# Designing a minibinder against a phage tail protein

The target is a phage tail protein with this sequence: MTLNELMAVPYLDHGRDEHGLDCWGFVRLVRHLHHGFPLLDSFGTVDPDDKAGMTDAYHQLVGGYVETAPIDGAIACHLIEDTLVHVGVVVNENGLKVAQTGRKMGRPWLCRLSDFERMSLITRYYIEHDCTSGLSQQAQS

The binder starts from this sequence: NKLLKLALETYADMMFDGLPFTSTEDEFFDYAKDFFAKYGQTLDDKELSAKIYNAHMKVHNEGLAVKDLADILKEVLGQ

The predicted pose of the binder on its target:
Amino acid sequence: MTLNELMAVPYLDHGRDEHGLDCWGFVRLVRHLHHGFPLLDSFGTVDPDDKAGMTDAYHQLVGGYVETAPIDGAIACHLIEDTLVHVGVVVNENGLKVAQTGRKMGRPWLCRLSDFERMSLITRYYIEHDCTSGLSQQAQS
Amino acid sequence: NKLLKLALETYADMMFDGLPFTSTEDEFFDYAKDFFAKYGQTLDDKELSAKIYNAHMKVHNEGLAVKDLADILKEVLGQ
């Protein structure tokens, strides 16, 4: 699937495929299918309304990742203290943007990095440890 | 502070997933009671709920940043 096709997938609570995606499911597929990163853990039982469950998934994620600047393919995280409240993914669409989805909008949208950062107390960006020369591990995705 | 944190979390939820910003103060009170209860916090003070709601509406309607909401909530919650 292309980024344009992924941007047309409707929001669905617990959605993990091309028929419907929640915020985490969307980040997973964009990074895998558009950027070529390995497919992130689905956390398919985590309720998007369960901020504690989302935060546990976030802590497992950051154990294998490095905090970075908002580079293409980075996971964009909104934090309130120690709670993960929302995620997006950095894409290069005429400059760096954050691609994200949510129940309220019902479908994915792009926003400027500055606008994404204004929507939280703390914004952090994460990428794989060994992503210093490229963004793709397409062969084994 | 758990009260400040949950007040901020309801705003984040309203931005992406939850209660519309067009909702009334009474609708917010019911929503926030349920939201806070999930995390072990009782919100049964309607005046406190109204302070949180008014802070949310100010930040949303004026296009302020979430950091500004945190500052306003610290003041109105006595934090």

All structures and binding effects described here, however plausible, are computed rather than measured.

## The flanking contacts

What happens when the binder receives Y39K, L64A and V66M? Y39 and L64 only graze the target, while V66 lies against target M119, S120 and L121 and shares a backbone hydrogen bond with R118. The result is a large predicted loss. The complex cannot be modelled reliably, so the cause is unclear.

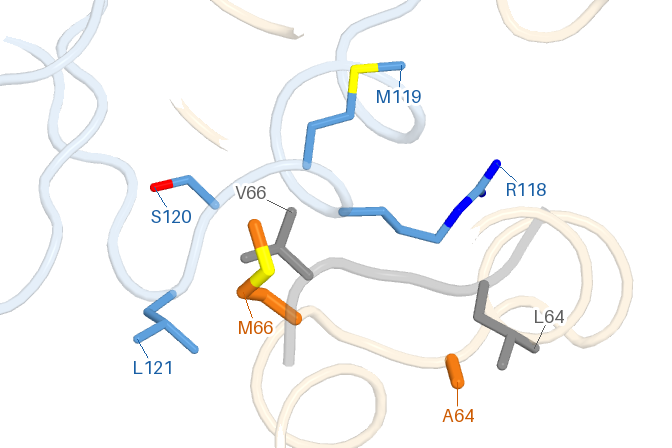
V66M and L64A near target R118, M119 and L121, with old side chains gray, new ones orange and target residues blue. These views use one predicted model apiece and draw its polar contacts as dashes; the description keeps to bonds found in a majority of the models.

How does Y39K fare alongside L8I, whose original leucine in helix 1 rests on target I80? This pair is expected to hurt greatly, and no dependable binding geometry emerges. Both variants so far share Y39K, which makes it a suspect, although neither isolates it.

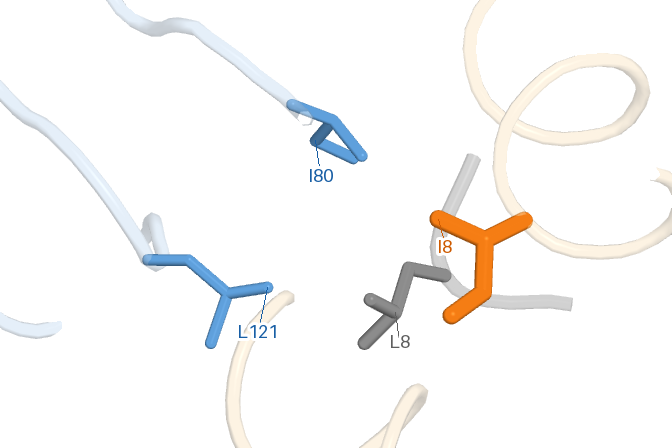
L8I beside target I80 and L121.

## The end of helix 1

What do E9R, D17M, L64F and V66I do together? Binder E9 touches target I80 and hydrogen-bonds to T83, D17 forms a salt bridge with target K51, and the other two sit by target R118. Predicted affinity decreases sharply, leaving no trustworthy structure. Exchanging two acids for a basic and a neutral residue may be costly near target K51.

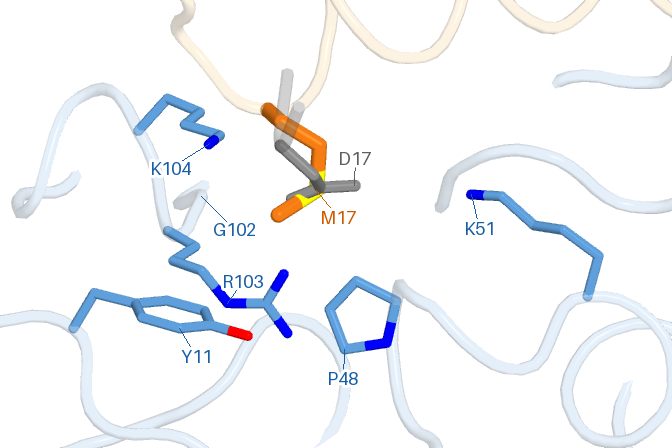
D17M among target Y11, K51 and R103.

What about K5R, D17Y and G63N? Besides the D17 salt bridge, these involve binder K5, which contacts target E81, D82 and T83, and the loop residue G63, whose backbone bonds to target R118.

The variant is predicted to bind more tightly and becomes the parent sequence. Y17 gives up the salt bridge but lies against target Y11, G102 and R103 and hydrogen-bonds to H86. R5 retains only the contact with target E81, and N63 keeps the backbone bond. The tyrosine ring and hydroxyl are therefore the likeliest contributors, though three mutations arrive at once.

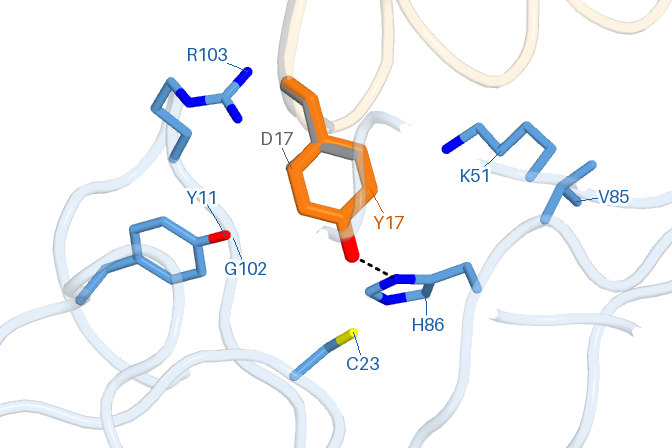
D17Y among target Y11, H86, G102 and R103.

How does the new parent respond to F16H and V66Y? Binder F16 nestles among target H78, H86, W109 and M119, pairing its backbone with R103 and K104, while V66 holds helix 4 against the target. The mutations are computed to be strongly unfavorable. No clear bound arrangement results, but a smaller, more polar histidine may fill the phenylalanine's site poorly.

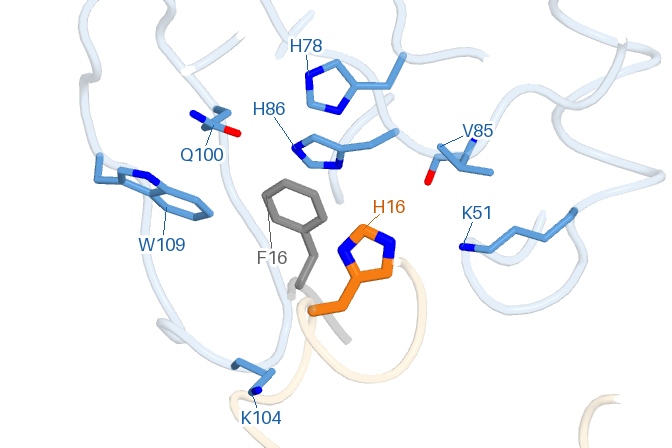
F16H laid onto the parent's pose, near target H78, H86 and W109.

What follows from F16Y, Y39K and A70E? F16 occupies its aromatic pocket, Y39 in helix 2 now bonds to the backbone of target D49 and K51, and A70 brushes target L121. A large loss is predicted. E70 settles against target L121, but Y16 loses target M119 and K39 loses the hydrogen bonds. Either could matter, as could placing a lysine near target K51.

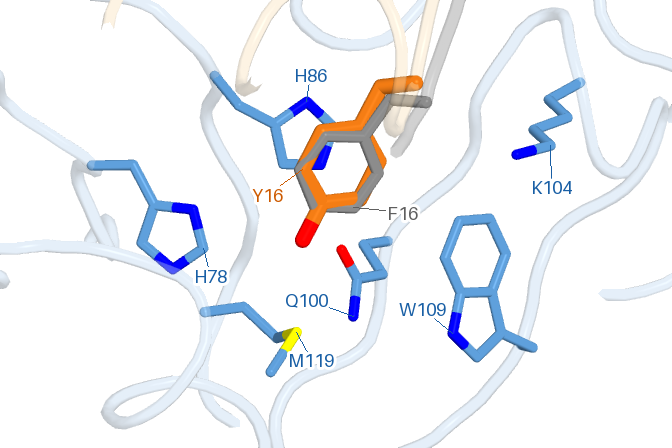
F16Y among target H78, H86, W109 and M119.

## Along helix 1

What is the effect of E9D and Y39E, given that E9 reaches target I80 and T83 and Y39 leans on target K51? The variant is predicted to bind far more weakly, and its placement is uncertain. Aspartate may be too short to reach T83, and glutamate cannot supply tyrosine's flat ring.

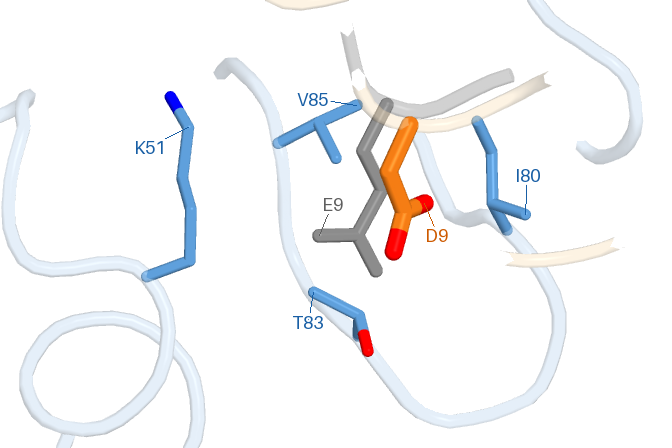
E9D near target K51, I80 and T83.

Where do M15L and N61K lead? Binder M15 touches target M119, whereas N61 in helix 3 has no lasting target contact. Predicted affinity increases, and both mutations join the parent sequence. L15 still meets M119, and K61 remains off the interface. Elsewhere, binder Y17 gains packing with target H86 and binder D13 with target K51, while Y39 loses its bond to target D49. Helix 1 may sit better, but the mutated residues' own contacts do not explain the gain.

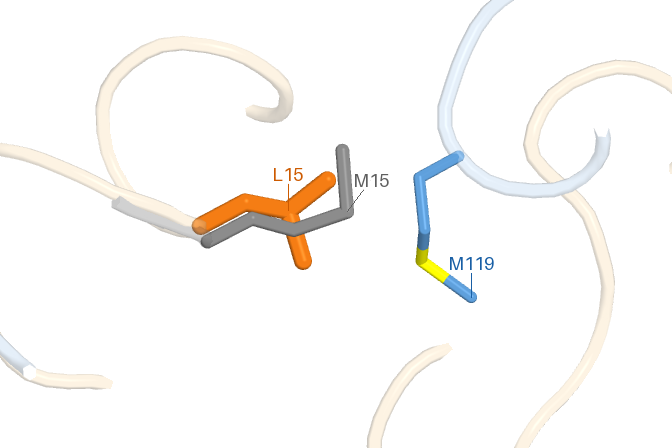
M15L beside target M119.

How do R5N, M14Y and F16Q affect binding? R5 touches target E81, the M14 backbone bonds to target K104, and F16 fills the pocket by target W109. They are expected to hurt severely, and no convincing complex forms in the model. Losing the phenyl ring is a plausible cause, though not an isolated one.

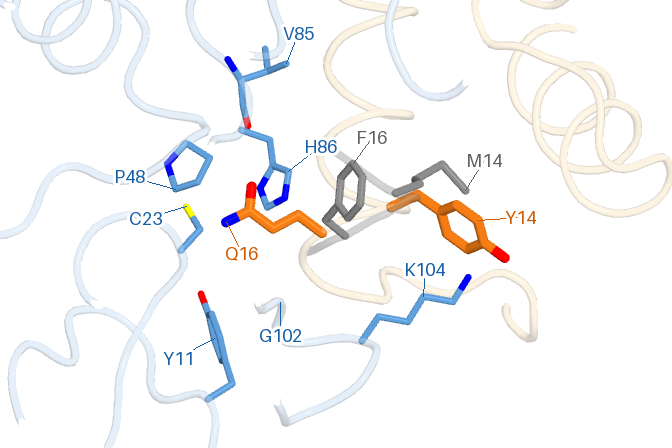
F16Q and M14Y near target V85, H86 and K104.

What if E9M is combined with Y17D? E9 hydrogen-bonds to target T83, and Y17 now contacts target Y11, C23, P48, H86 and R103. This is a predicted loss. M9 touches target K51 and T83 without the hydrogen bond. D17 regains its salt bridge but loses most of the ring's contacts, and binder F16 parts from target W109. The charge pair seems a poor substitute for tyrosine's broad packing.

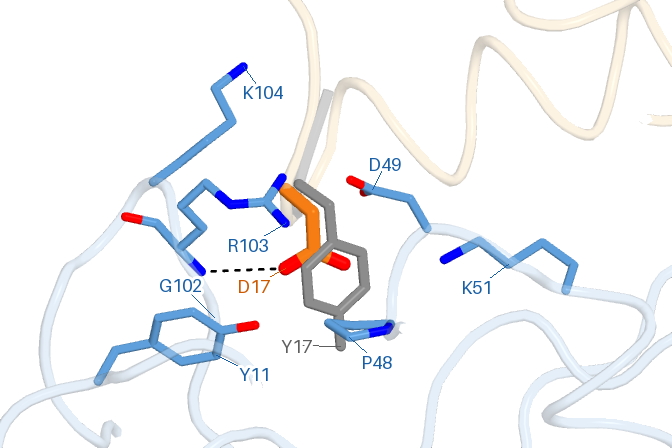
Y17D near target Y11, P48, K51 and R103.

## The loops and the aromatic pair

What comes of the loop mutations F21A, N63H and L64F? F21 skims target K104, while N63 bonds through its backbone to target R118, which L64 also grazes. The set is computed to be unfavorable. H63 keeps the bond, F64 stays marginal and A21 has no stable contact, so the interface offers little explanation.

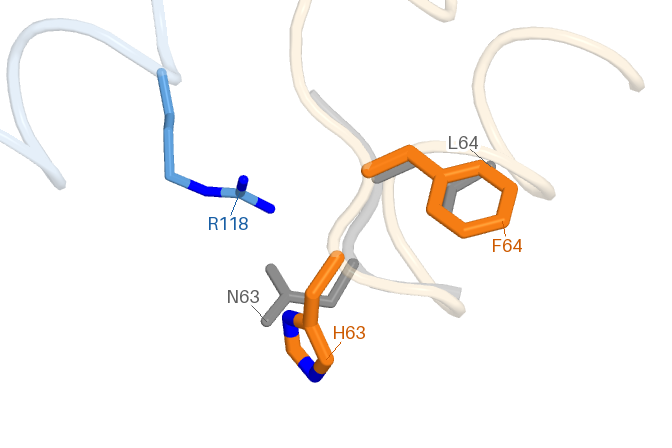
N63H and L64F beside target R118.

How does the binder fare with F16T, Y17W and F21Y? These replace both rings beside target H86, plus a faint contact with target K104. Predicted affinity falls steeply, with no reliable structure to inspect. Threonine may underfill one site, and tryptophan may crowd the other.

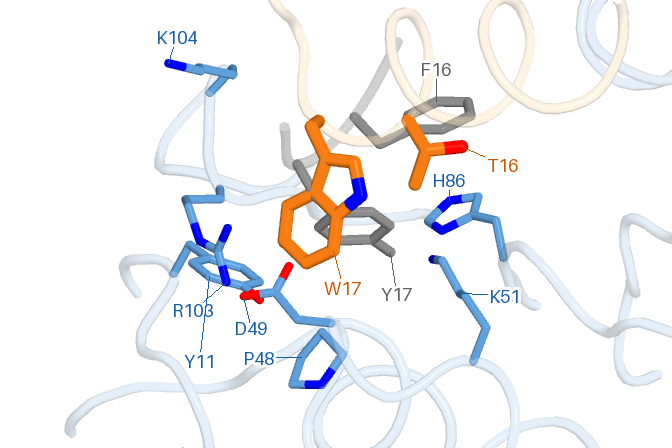
Y17W and F16T near target Y11, H86 and R103.

What about L15F, F16Y, L48A and N63D? L15 and F16 both touch target M119, N63 bonds to target R118, and L48 in helix 3 makes no consistent contact. The predicted loss is large, even though Y16 gains a hydrogen bond to target H78 and D63 a salt bridge with R118. F15 keeps its contact with M119, but Y16 again lacks it, suggesting that this pocket accommodates a hydroxyl poorly. L48A could also loosen the binder's fold.

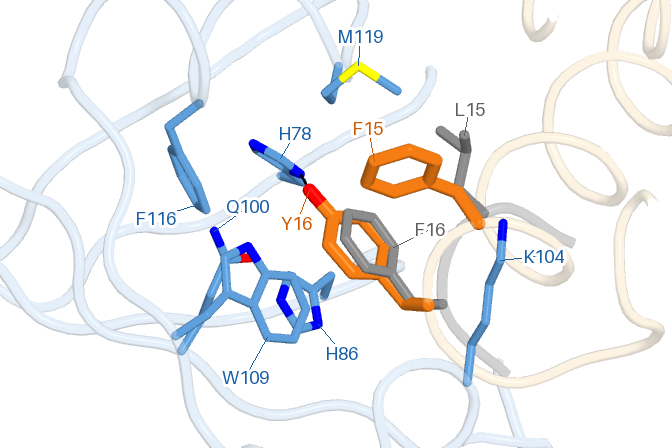
F16Y and L15F among target H78, W109 and M119.

## Around target I80 and L121

What results from L3D, E9M, A12S and Y39Q? L3 lies off the interface, E9 meets target I80 and T83, A12 rests on target V85, and Y39 engages target K51.

The combination is expected to help and becomes the parent sequence. M9 spans target K51, I80 and T83, S12 stays against V85, Q39 only brushes K51, and D3 remains uninvolved. Methionine's flexible, nonpolar chain may suit this patch. Its share cannot be separated, but its presence here points to Y17D as the likelier problem in the earlier E9M variant.

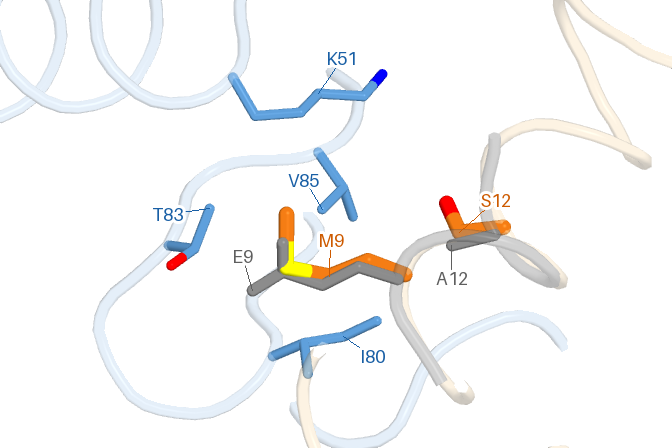
E9M and A12S near target K51, I80, T83 and V85.

What do P20E, A65Q and V66Y bring? P20 lightly touches target K104, A65 lies against target R118, and V66 pairs with that arginine's backbone. Predicted affinity is essentially unchanged, so the parent sequence stays. E20 forms a salt bridge with K104 and Y66 reaches target I80, but the backbone pairing disappears and Q65 keeps little contact with R118. The gains and losses may cancel.

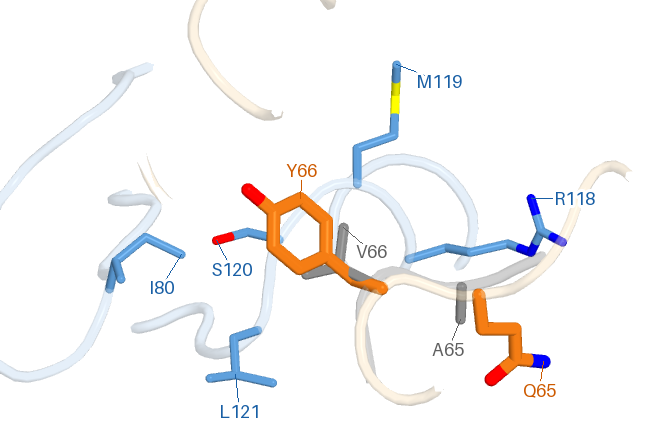
V66Y and A65Q near target I80, R118 and L121.

How do R5F, L15F, L19F and A70V compare? R5 now forms a salt bridge with target E81 and a hydrogen bond to T83, L15 touches target M119, and L19 and A70 graze target K104 and L121, respectively. The variant is predicted to bind much more weakly. F5 lies against target I80 and E81 without the polar bonds, binder M14 loses its bond to K104, and binder V66 leaves L121. The added bulk may disturb the fit.

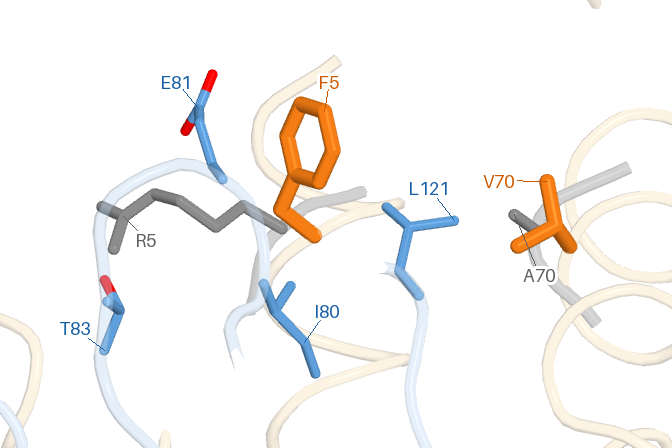
R5F and A70V near target I80, E81, T83 and L121.

## The whole interface

The best design carries L3D, K5R, E9M, A12S, M15L, D17Y, Y39Q, N61K and G63N, and is predicted to bind far more tightly than the starting binder.

Its sequence is: NKDLRLALMTYSDMLFYGLPFTSTEDEFFDYAKDFFAKQGQTLDDKELSAKIYNAHMKVHKENLAVKDLADILKEVLGQ

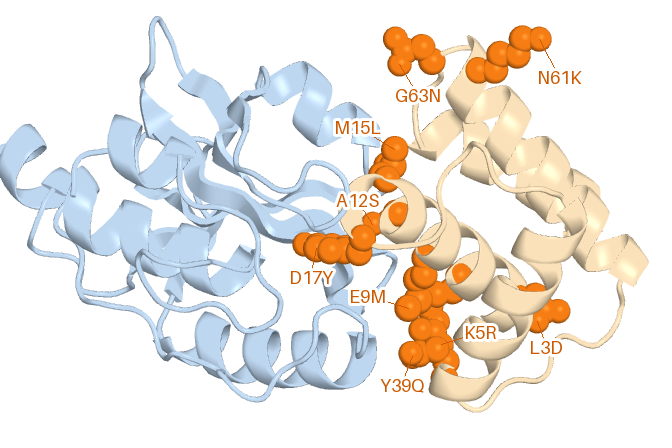
The final complex, with the target pale blue, the binder pale orange and side chains that differ from the start as orange spheres.

The predictions favor an aromatic pair at the end of binder helix 1: phenylalanine at 16 among target H78, H86, W109 and M119, and tyrosine at 17, which packs broadly and hydrogen-bonds to H86. Around this pair, they favor arginine at 5 near target E81, nonpolar chains at 8 and 9 against target I80, a small residue at 12 and leucine at 15. Binder positions 63 and 66 hold target R118 through their backbones, with valine at 66 also covering target M119 to L121.

The predictions disfavor variants that replace F16 or Y17, put a charge at 39 or put phenylalanine at 15, although each of these mutations is seen only alongside others. An extra hydrogen bond or salt bridge does not ensure a predicted gain, especially when the aromatic pair loses packing.